Shaping a nanobody against a thioredoxin domain-containing protein

Our target is a thioredoxin domain-containing protein from Cystobacterineae, or possibly one domain of it: MAVVSLDSRSFGPTLGRPGTLLIDWWARWCSPCRIFGPVFEGMAERYPDITFARVEVNGQPELVEVMGVQVLPTLMVFRDGFLLLHHVGVLLEPMLEDVIRQALALDMDEVRRKLAEYRASQARVRVGLHGV

Our starting binder is this nanobody: QVQLVESGGGLVQAGGSLKVSCAASGRSISFTPMAWFRQAPGKEREFVSGIDSNGNTKYADSVKGRFTISRDNTKNTVSLQMDSLKPEDTAVYYCAATLLLKGPYTRVSDLDYWGQGTQVTVSS

Predicted complex (target, then binder):
């Protein structure tokens, strides 16, 4: 699958899809992004059932602010609209594949149960639920 | 599912050092928040130290400056180096992990997988 570029119009609908979504937050001026971009694209070819997307941050200042992206590259991993990972920095192929395998192995019924417990708790409920 | 096994506990004199390790199997812990908790006799299980998915660390005030948490992704282990040990550090030390790849790890309710613990005893 080709990596899709997201903007403010396509971000919400893409996030709303069921399944696994990886987002590479990047910029043209970001030297480490030149290392991560090819790794991300190569992985997309290997996992056609996963949505691989990218957001160029200079064109999307509102998305950057809402999603709390401060350092590039940033990788976000979602399943069924839930943010599972917010990772700052370059991941090379073995580590990116490890992230993907961990995301695919999660039991989403357990994840939903845990997140429901966090929402019921009075402390630290909002961590990790950006854009939801 | 992840299985956590602690090792390295033992008897040590006050002022001494000890390293406990936690081996994980069944899944990689490279991006998993991990924590050490401890439980002294008659007390509740309390947070000692943790490491998040990006490698940032936290420490309870009582151990700050004396204990160091580290993660070895090659061995799939998390370790706690304990220096300047005091009798008050005597406890069963538990390794724990979250289900989520992101989220808090400083409360017992935040952790989903637990080891069986390793005894650390610090004599006067």
């Amino acid at each position: 699958m080709a990596v899709v570029s997201l903007d403010s119009r396509s971000f919400g609908p893409t996030l709303g899809r069921p399944g696994t979504l990886l987002i590479d937050w990047w910029a043209r001026w970001c030297s480490p992004c030149r290392i991560f971009g090819p790794v991300f694209e190569g992985m997309a070819e290997r996992y056609p059932d996963i949505t691989f997307a990218r957001v160029e941050v200079n064109g999307q200042p509102e998305l950057v602010e809402v999603m709390g992206v401060q350092v590039l590259p940033t990788l976000m991993v979602f399943r069924d609209g839930f943010l599972l990972l917010h990772h700052v920095g370059v991941l090379l192929e073995p580590m990116l594949e490890d992230v993907i395998r961990q995301a695919l192995a999660l039991d989403m019924d357990e994840v939903r149960r845990k997140l429901a417990e966090y929402r019921a708790s009075q402390a630290r409920v909002r961590v990790g639920l950006h854009g939801v | 599912q992840v299985q956590l096994v602690e090792s390295g506990g033992g008897l040590v004199q006050a002022g001494g050092s000890l390293k406990v390790s936690c081996a994980a199997s069944g899944r990689s812990i490279s991006f998993t928040p991990m924590a050490w908790f401890r439980q002294a006799p008659g007390k509740e299980r309390e947070f000692v130290s943790g490491i998040d998915s990006n490698g940032n660390t936290k420490y309870a005030d009582s151990v700050k400056g004396r204990f160091t948490i580290s993660r070895d992704n090659t061995k799939n282990t998390v370790s706690l180096q304990m220096d300047s040990l005091k009798p008050e550090d005597t406890a069963v030390y538990y390794c724990a992990a979250t289900l989520l790849l992101k989220g808090p790890y400083t409360r017992v309710s935040d952790l989903d997988y637990w080891g069986q613990g390793t005894q650390v005893t610090v004599s006067s």

The site on the target combines a strand, Leu83 to Val88, with helical surfaces running from Met95 to Ala103 and from Glu110 to Lys114, plus the loop residues Leu91 and Leu106. Residues are numbered sequentially along each chain, without an antibody scheme. Every structure and outcome here is computed, and none is measured in an assay.

Could S53N, in CDR2, give the binder a tighter hold on the target? No, the predicted hold stays similar. Ser53 only grazes the target's Leu85 and His87, whereas asparagine rests against Leu85 and hydrogen-bonds to the backbone of His86. The added contacts bring no clear benefit, so we keep the starting design.

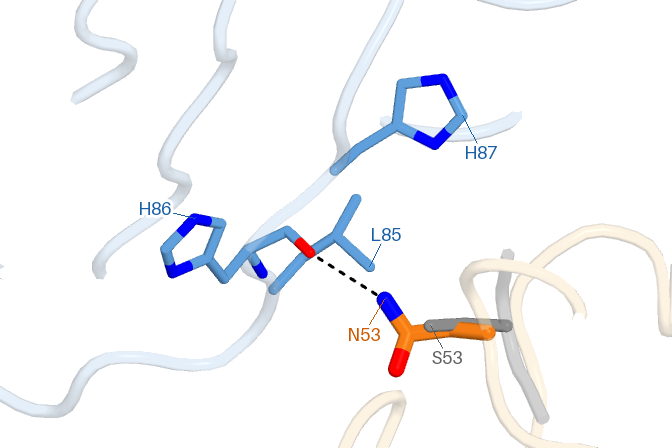
S53N is shown with the old side chain in gray, the new one in orange, and the target's Leu85, His86 and His87 in blue. Only one of the repeated predictions is pictured each time, with dashes for its possible hydrogen bonds; some don't hold up in repeat predictions, and the text doesn't count them.

Imagine a binder that differs from the start only by S28D, in CDR1. How would its affinity compare? It is predicted to be lower. Ser28 hydrogen-bonds to the target's Asp98, and the variant cannot be placed reliably on the target. Repulsion between two neighboring carboxylates is a plausible cause.

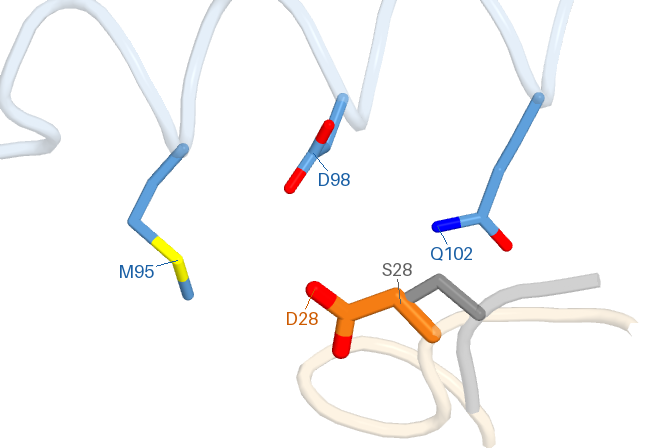
S28D is shown with the target's Met95, Asp98 and Gln102.

What's the verdict on R27H, next door in CDR1? Unfavorable, with weaker predicted binding. Arg27 merely brushes the target's Gln102 and Leu106, yet with histidine the binder's position becomes uncertain. Such faint contacts do not explain the loss.

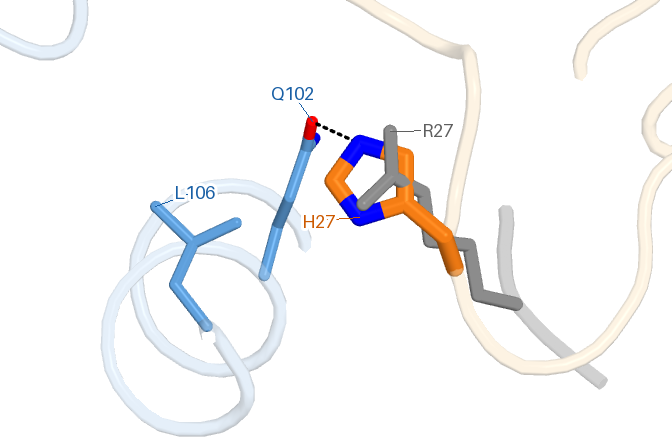
R27H is shown with the target's Gln102 and Leu106.

Does L111P, in CDR3, cost us anything? Yes, modelled binding weakens. The binder's Leu111 has no lasting contact with the target, and the variant yields no dependable complex. Proline restricts the backbone and removes an amide hydrogen, so it may disturb the shape of the loop.

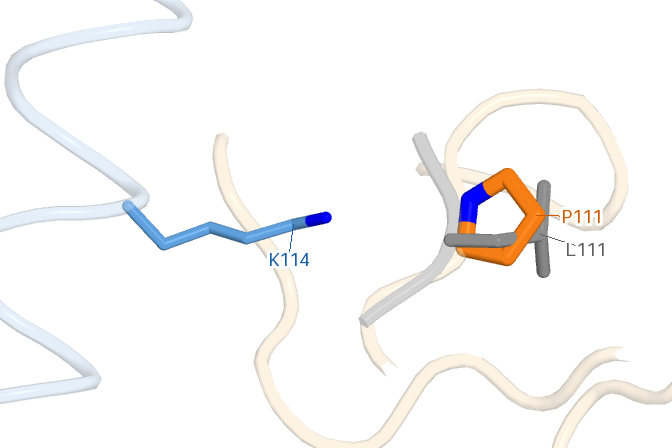
L111P is laid onto the earlier design's pose, with the target's Lys114 drawn.

Is it fair to say that N54W, in CDR2, outperforms the best design so far? No, it is predicted to underperform by a wide margin. Asn54 hydrogen-bonds to the target's backbone at His86 and Val88, and both leans on and hydrogen-bonds to His87. With tryptophan, no convincing bound arrangement emerges. Its bulky ring probably cannot replace a small amide that both donates and accepts hydrogen bonds.

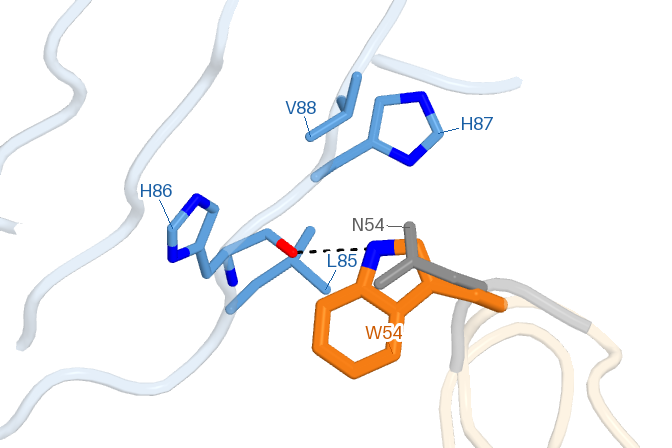
N54W is shown with the target's Leu85, His86, His87 and Val88.

Could L101M, in CDR3, tighten the binder's hold? Yes, the predicted hold is tighter. Leu101 lies against the target's Gln102 alone, while methionine also reaches Leu84, Leu85, Val99 and Ala103. Its flexible, unbranched chain seems to suit this largely hydrophobic patch between strand and helix. The binder's Ser28 also gains a hydrogen bond to the target's Gln102. We carry L101M forward.

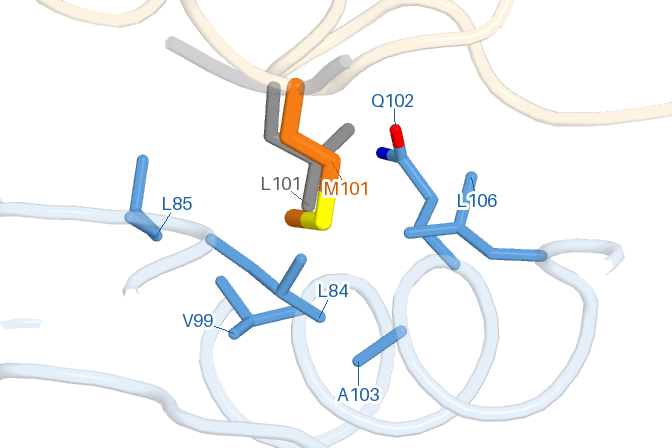
L101M is shown with the target's Leu84, Leu85, Val99, Gln102, Ala103 and Leu106.

Imagine this new design with just L111D added in CDR3. How would its affinity compare? Its computed affinity is far lower. Leu111 only skims the target's Lys114, and with aspartate there is no trustworthy placement of the binder. As with proline, the damage may be internal, since a charge replaces a hydrophobic side chain that could be supporting the loop.

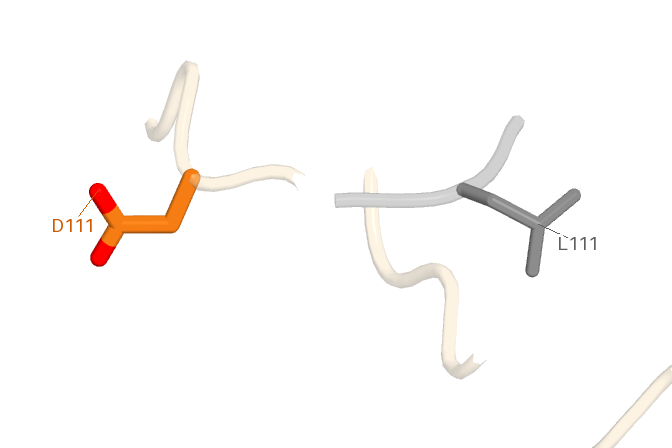
L111D is laid onto the earlier design's pose, with no target residue close enough to draw.

What's the verdict on K102S, in CDR3? Favorable: predicted binding improves. Lys102 lies against the target's Leu83 and Leu84, whereas serine hydrogen-bonds to the Leu84 backbone. A small polar group probably fits this strand better than a long, charged one. Elsewhere, the binder's Leu99 gains contact with the target's Lys114. K102S joins L101M in the best design so far.

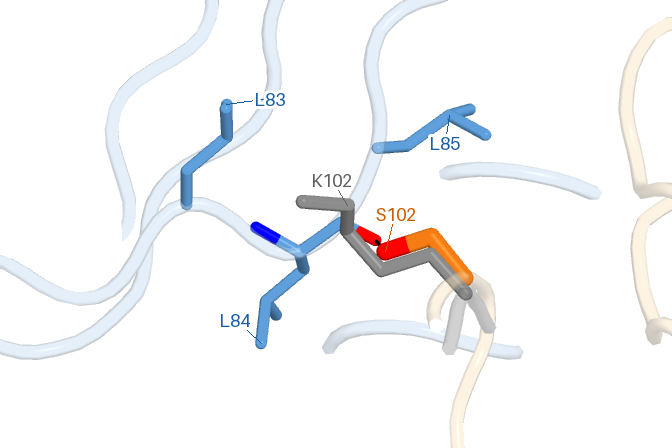
K102S is shown with the target's Leu83, Leu84 and Leu85.

Does N54T, in CDR2, cost us anything? Yes, a great deal of predicted binding is lost. Asparagine's hydrogen bonds to the target's His86, His87 and Val88 give way to glancing contact with the histidines, and the binder's Leu99 leaves the target's Lys114. Since small, polar threonine suffers as bulky tryptophan does, the reach and geometry of the amide are probably what matter.

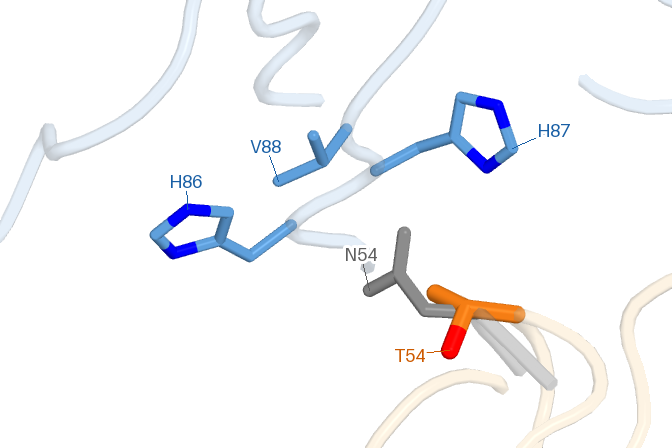
N54T is shown with the target's His86, His87 and Val88.

Can we say that D110A, in CDR3, outperforms the best design so far? No, it underperforms in the prediction. Both residues hydrogen-bond through their own backbone to the target's Lys114, so the loss may reflect the missing negative charge near that lysine, or a shifted loop. The binder's Ser102 gains hydrogen bonds to the target's strand, but Asn54 loses its bond to the target's His86, and Met101 its contact with the target's Leu106.

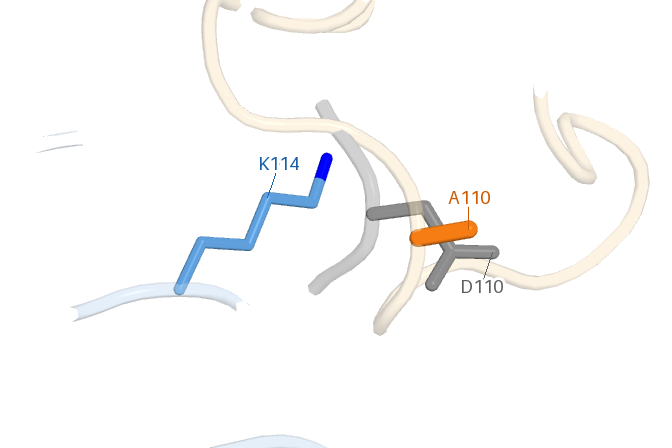
D110A is shown with the target's Lys114.

Could L111I, in CDR3, give a tighter hold? No, the modelled hold is much the same. Neither residue touches the target consistently. Elsewhere, gains along the target's Leu84 and Leu85 come with losses at its Asp98, His86 and Lys114. That isoleucine is tolerated, unlike proline or aspartate, fits a hydrophobic supporting role. We keep leucine.

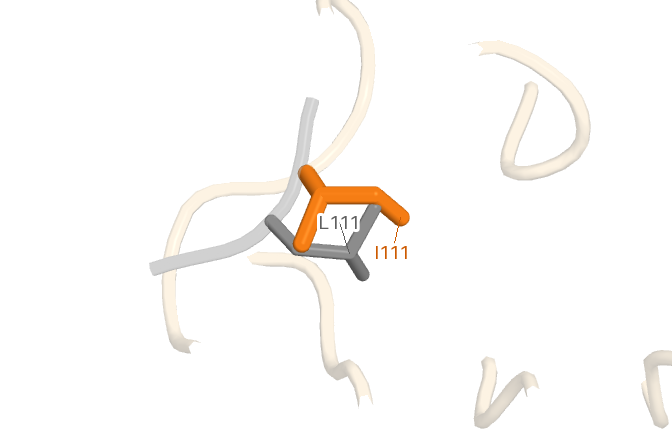
L111I is shown with no target residue close enough to draw.

Imagine changing the best design so far only by R27I, in CDR1. Where would its affinity stand? Lower, by prediction. Arginine's light touch on the target's Leu106 disappears, as does the bond from the binder's Ser28 to the target's Asp98, although the binder's Ser102 gains contacts on the strand. With histidine also unfavorable, arginine's length or charge may help, but the contacts leave the reason open.

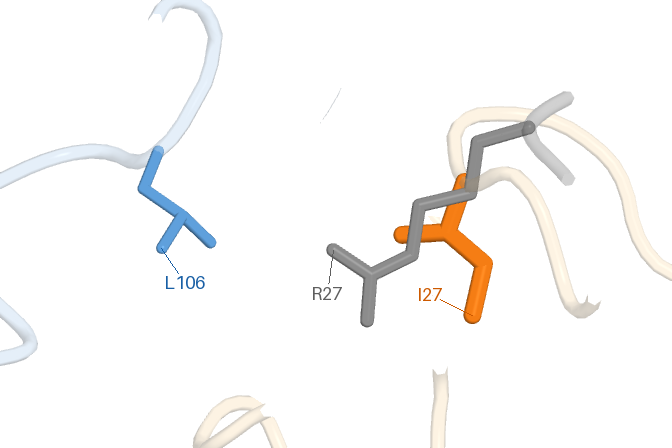
R27I is shown with the target's Leu106.

What's the verdict on L99Q, in CDR3? Unfavorable, with weaker computed binding. Leu99 sits against the target's Lys114, while glutamine only grazes Leu106 and Asp107. A polar amide is probably a poorer partner for the hydrocarbon stem of that lysine. New hydrogen bonds appear elsewhere, including one from the binder's Arg107 to the target's Ser121, but the binder's Ser28 and Met101 lose their contacts with the target's Asp98 and Leu84, respectively.

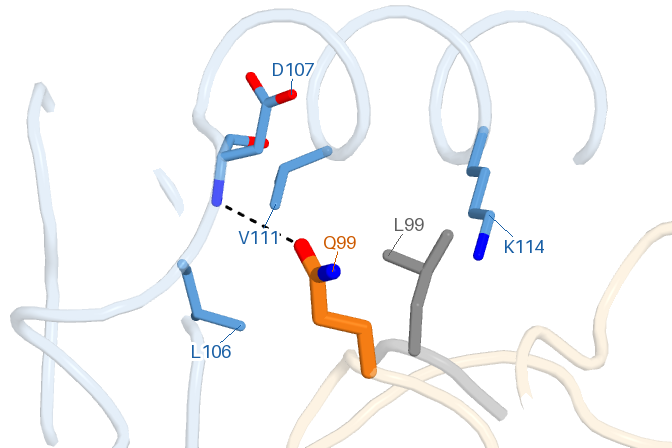
L99Q is shown with the target's Leu106, Asp107, Val111 and Lys114.

Does M101F, in CDR3, cost us anything? Yes, predicted binding falls. Phenylalanine keeps methionine's contacts with the target's Leu84, Leu85, Gln102 and Ala103, but misses Val99 and Leu106. Both it and the neighboring Ser102 add hydrogen bonds to the target's strand, without making up the difference. Like branched leucine, the rigid ring seems less able than methionine to follow this surface.

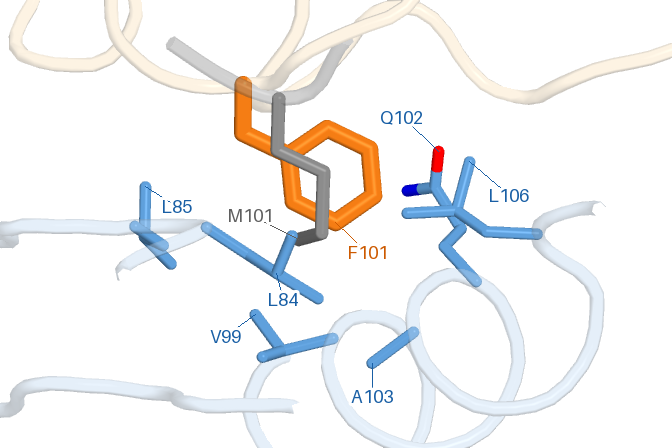
M101F is shown with the target's Leu84, Leu85, Val99, Gln102, Ala103 and Leu106.

Is it fair to say that D110E, in CDR3, outperforms the best design so far? No, it is computed to bind less well. The charge remains, as does the bond from its backbone to the target's Lys114. Yet the binder's Leu99 and Leu100 come away from that lysine, and Met101 from the target's Leu106, even as Ser102 gains a backbone bond to the target's Leu84. Taken with alanine, this suggests that charge alone is insufficient and that aspartate's short side chain helps position the loop.

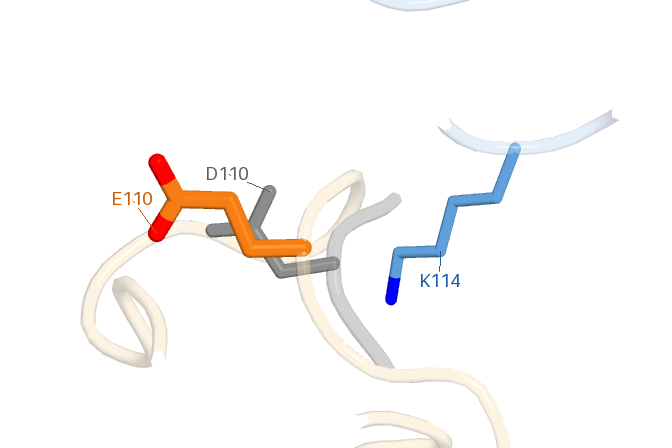
D110E is shown with the target's Lys114.

Could T98H, in CDR3, give the binder a tighter hold? Yes, a tighter hold is predicted. Thr98 hydrogen-bonds to the target's Lys114, while histidine makes no persistent contact with the target. Elsewhere, the binder's Arg27 and Asn54 settle against the target's Leu106 and Val88, respectively, and Met101 gains a backbone bond to the target's Leu84. In exchange, the binder's Ser28, Asn54 and Leu100 lose their respective contacts with the target's Asp98, His86 and Lys114. The benefit may come from reseating the loops, though these mixed changes do not establish that. We carry T98H forward.

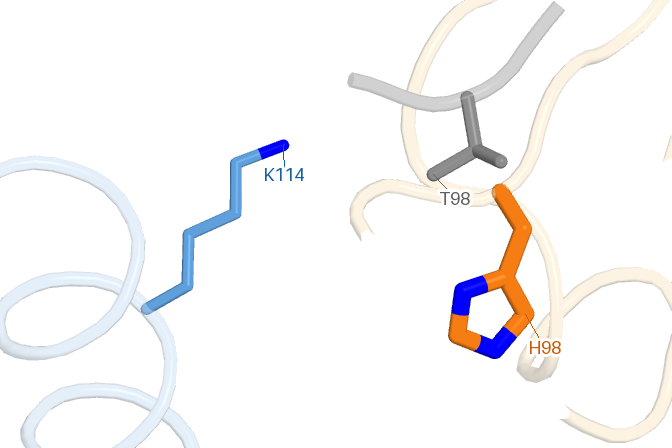
T98H is shown with the target's Lys114.

Imagine adding only S30R, in CDR1, to that design. How would its affinity compare? Predicted affinity is roughly unchanged. Serine's hydrogen bond to the target's Asp98 gives way to arginine lying against Met95. At the target's Gln102, the binder's Ser28 trades its earlier contacts for a bond from its backbone, and the binder's Thr32 adds a hydrogen bond. The exchanges appear to balance, and we keep serine.

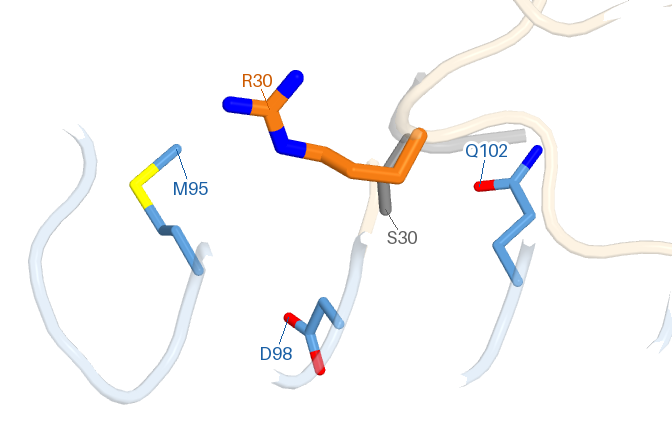
S30R is shown with the target's Met95, Asp98 and Gln102.

The best design overall combines T98H, L101M and K102S. It is predicted to bind far better than the start, with a confidently modelled interface, and its sequence is: QVQLVESGGGLVQAGGSLKVSCAASGRSISFTPMAWFRQAPGKEREFVSGIDSNGNTKYADSVKGRFTISRDNTKNTVSLQMDSLKPEDTAVYYCAAHLLMSGPYTRVSDLDYWGQGTQVTVSS

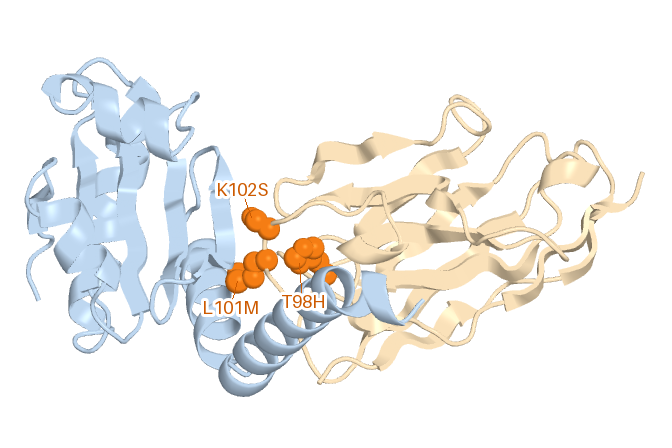
The final complex shows the target in pale blue and the binder in pale orange, with orange spheres for the side chains that differ from the start.

So what does this target want from a binder? Along its strand, the predictions favor compact hydrogen-bonding residues: asparagine at binder position 54, beside the target's His87 and Val88, and serine at binder position 102, bonding to the target's backbone at Leu84 and His86. Between strand and helix, they favor flexible methionine at binder position 101 over leucine or phenylalanine. Near the target's Val111 and Lys114, they favor hydrophobic leucine at binder position 99 and short, acidic aspartate at 110.

The final model also places the binder's Phe31 against the target's Leu91, Met95 and Val99, and the binder's Asp112 in a salt bridge with the target's Lys114, though no variant tests either. Binder positions with little direct contact matter too: the predictions prefer arginine at 27, histidine at 98, and leucine or isoleucine at 111. They argue against aspartate at 28, near the target's Asp98, and against proline at 111, and most strongly against putting aspartate at 111 or giving up the amide of Asn54.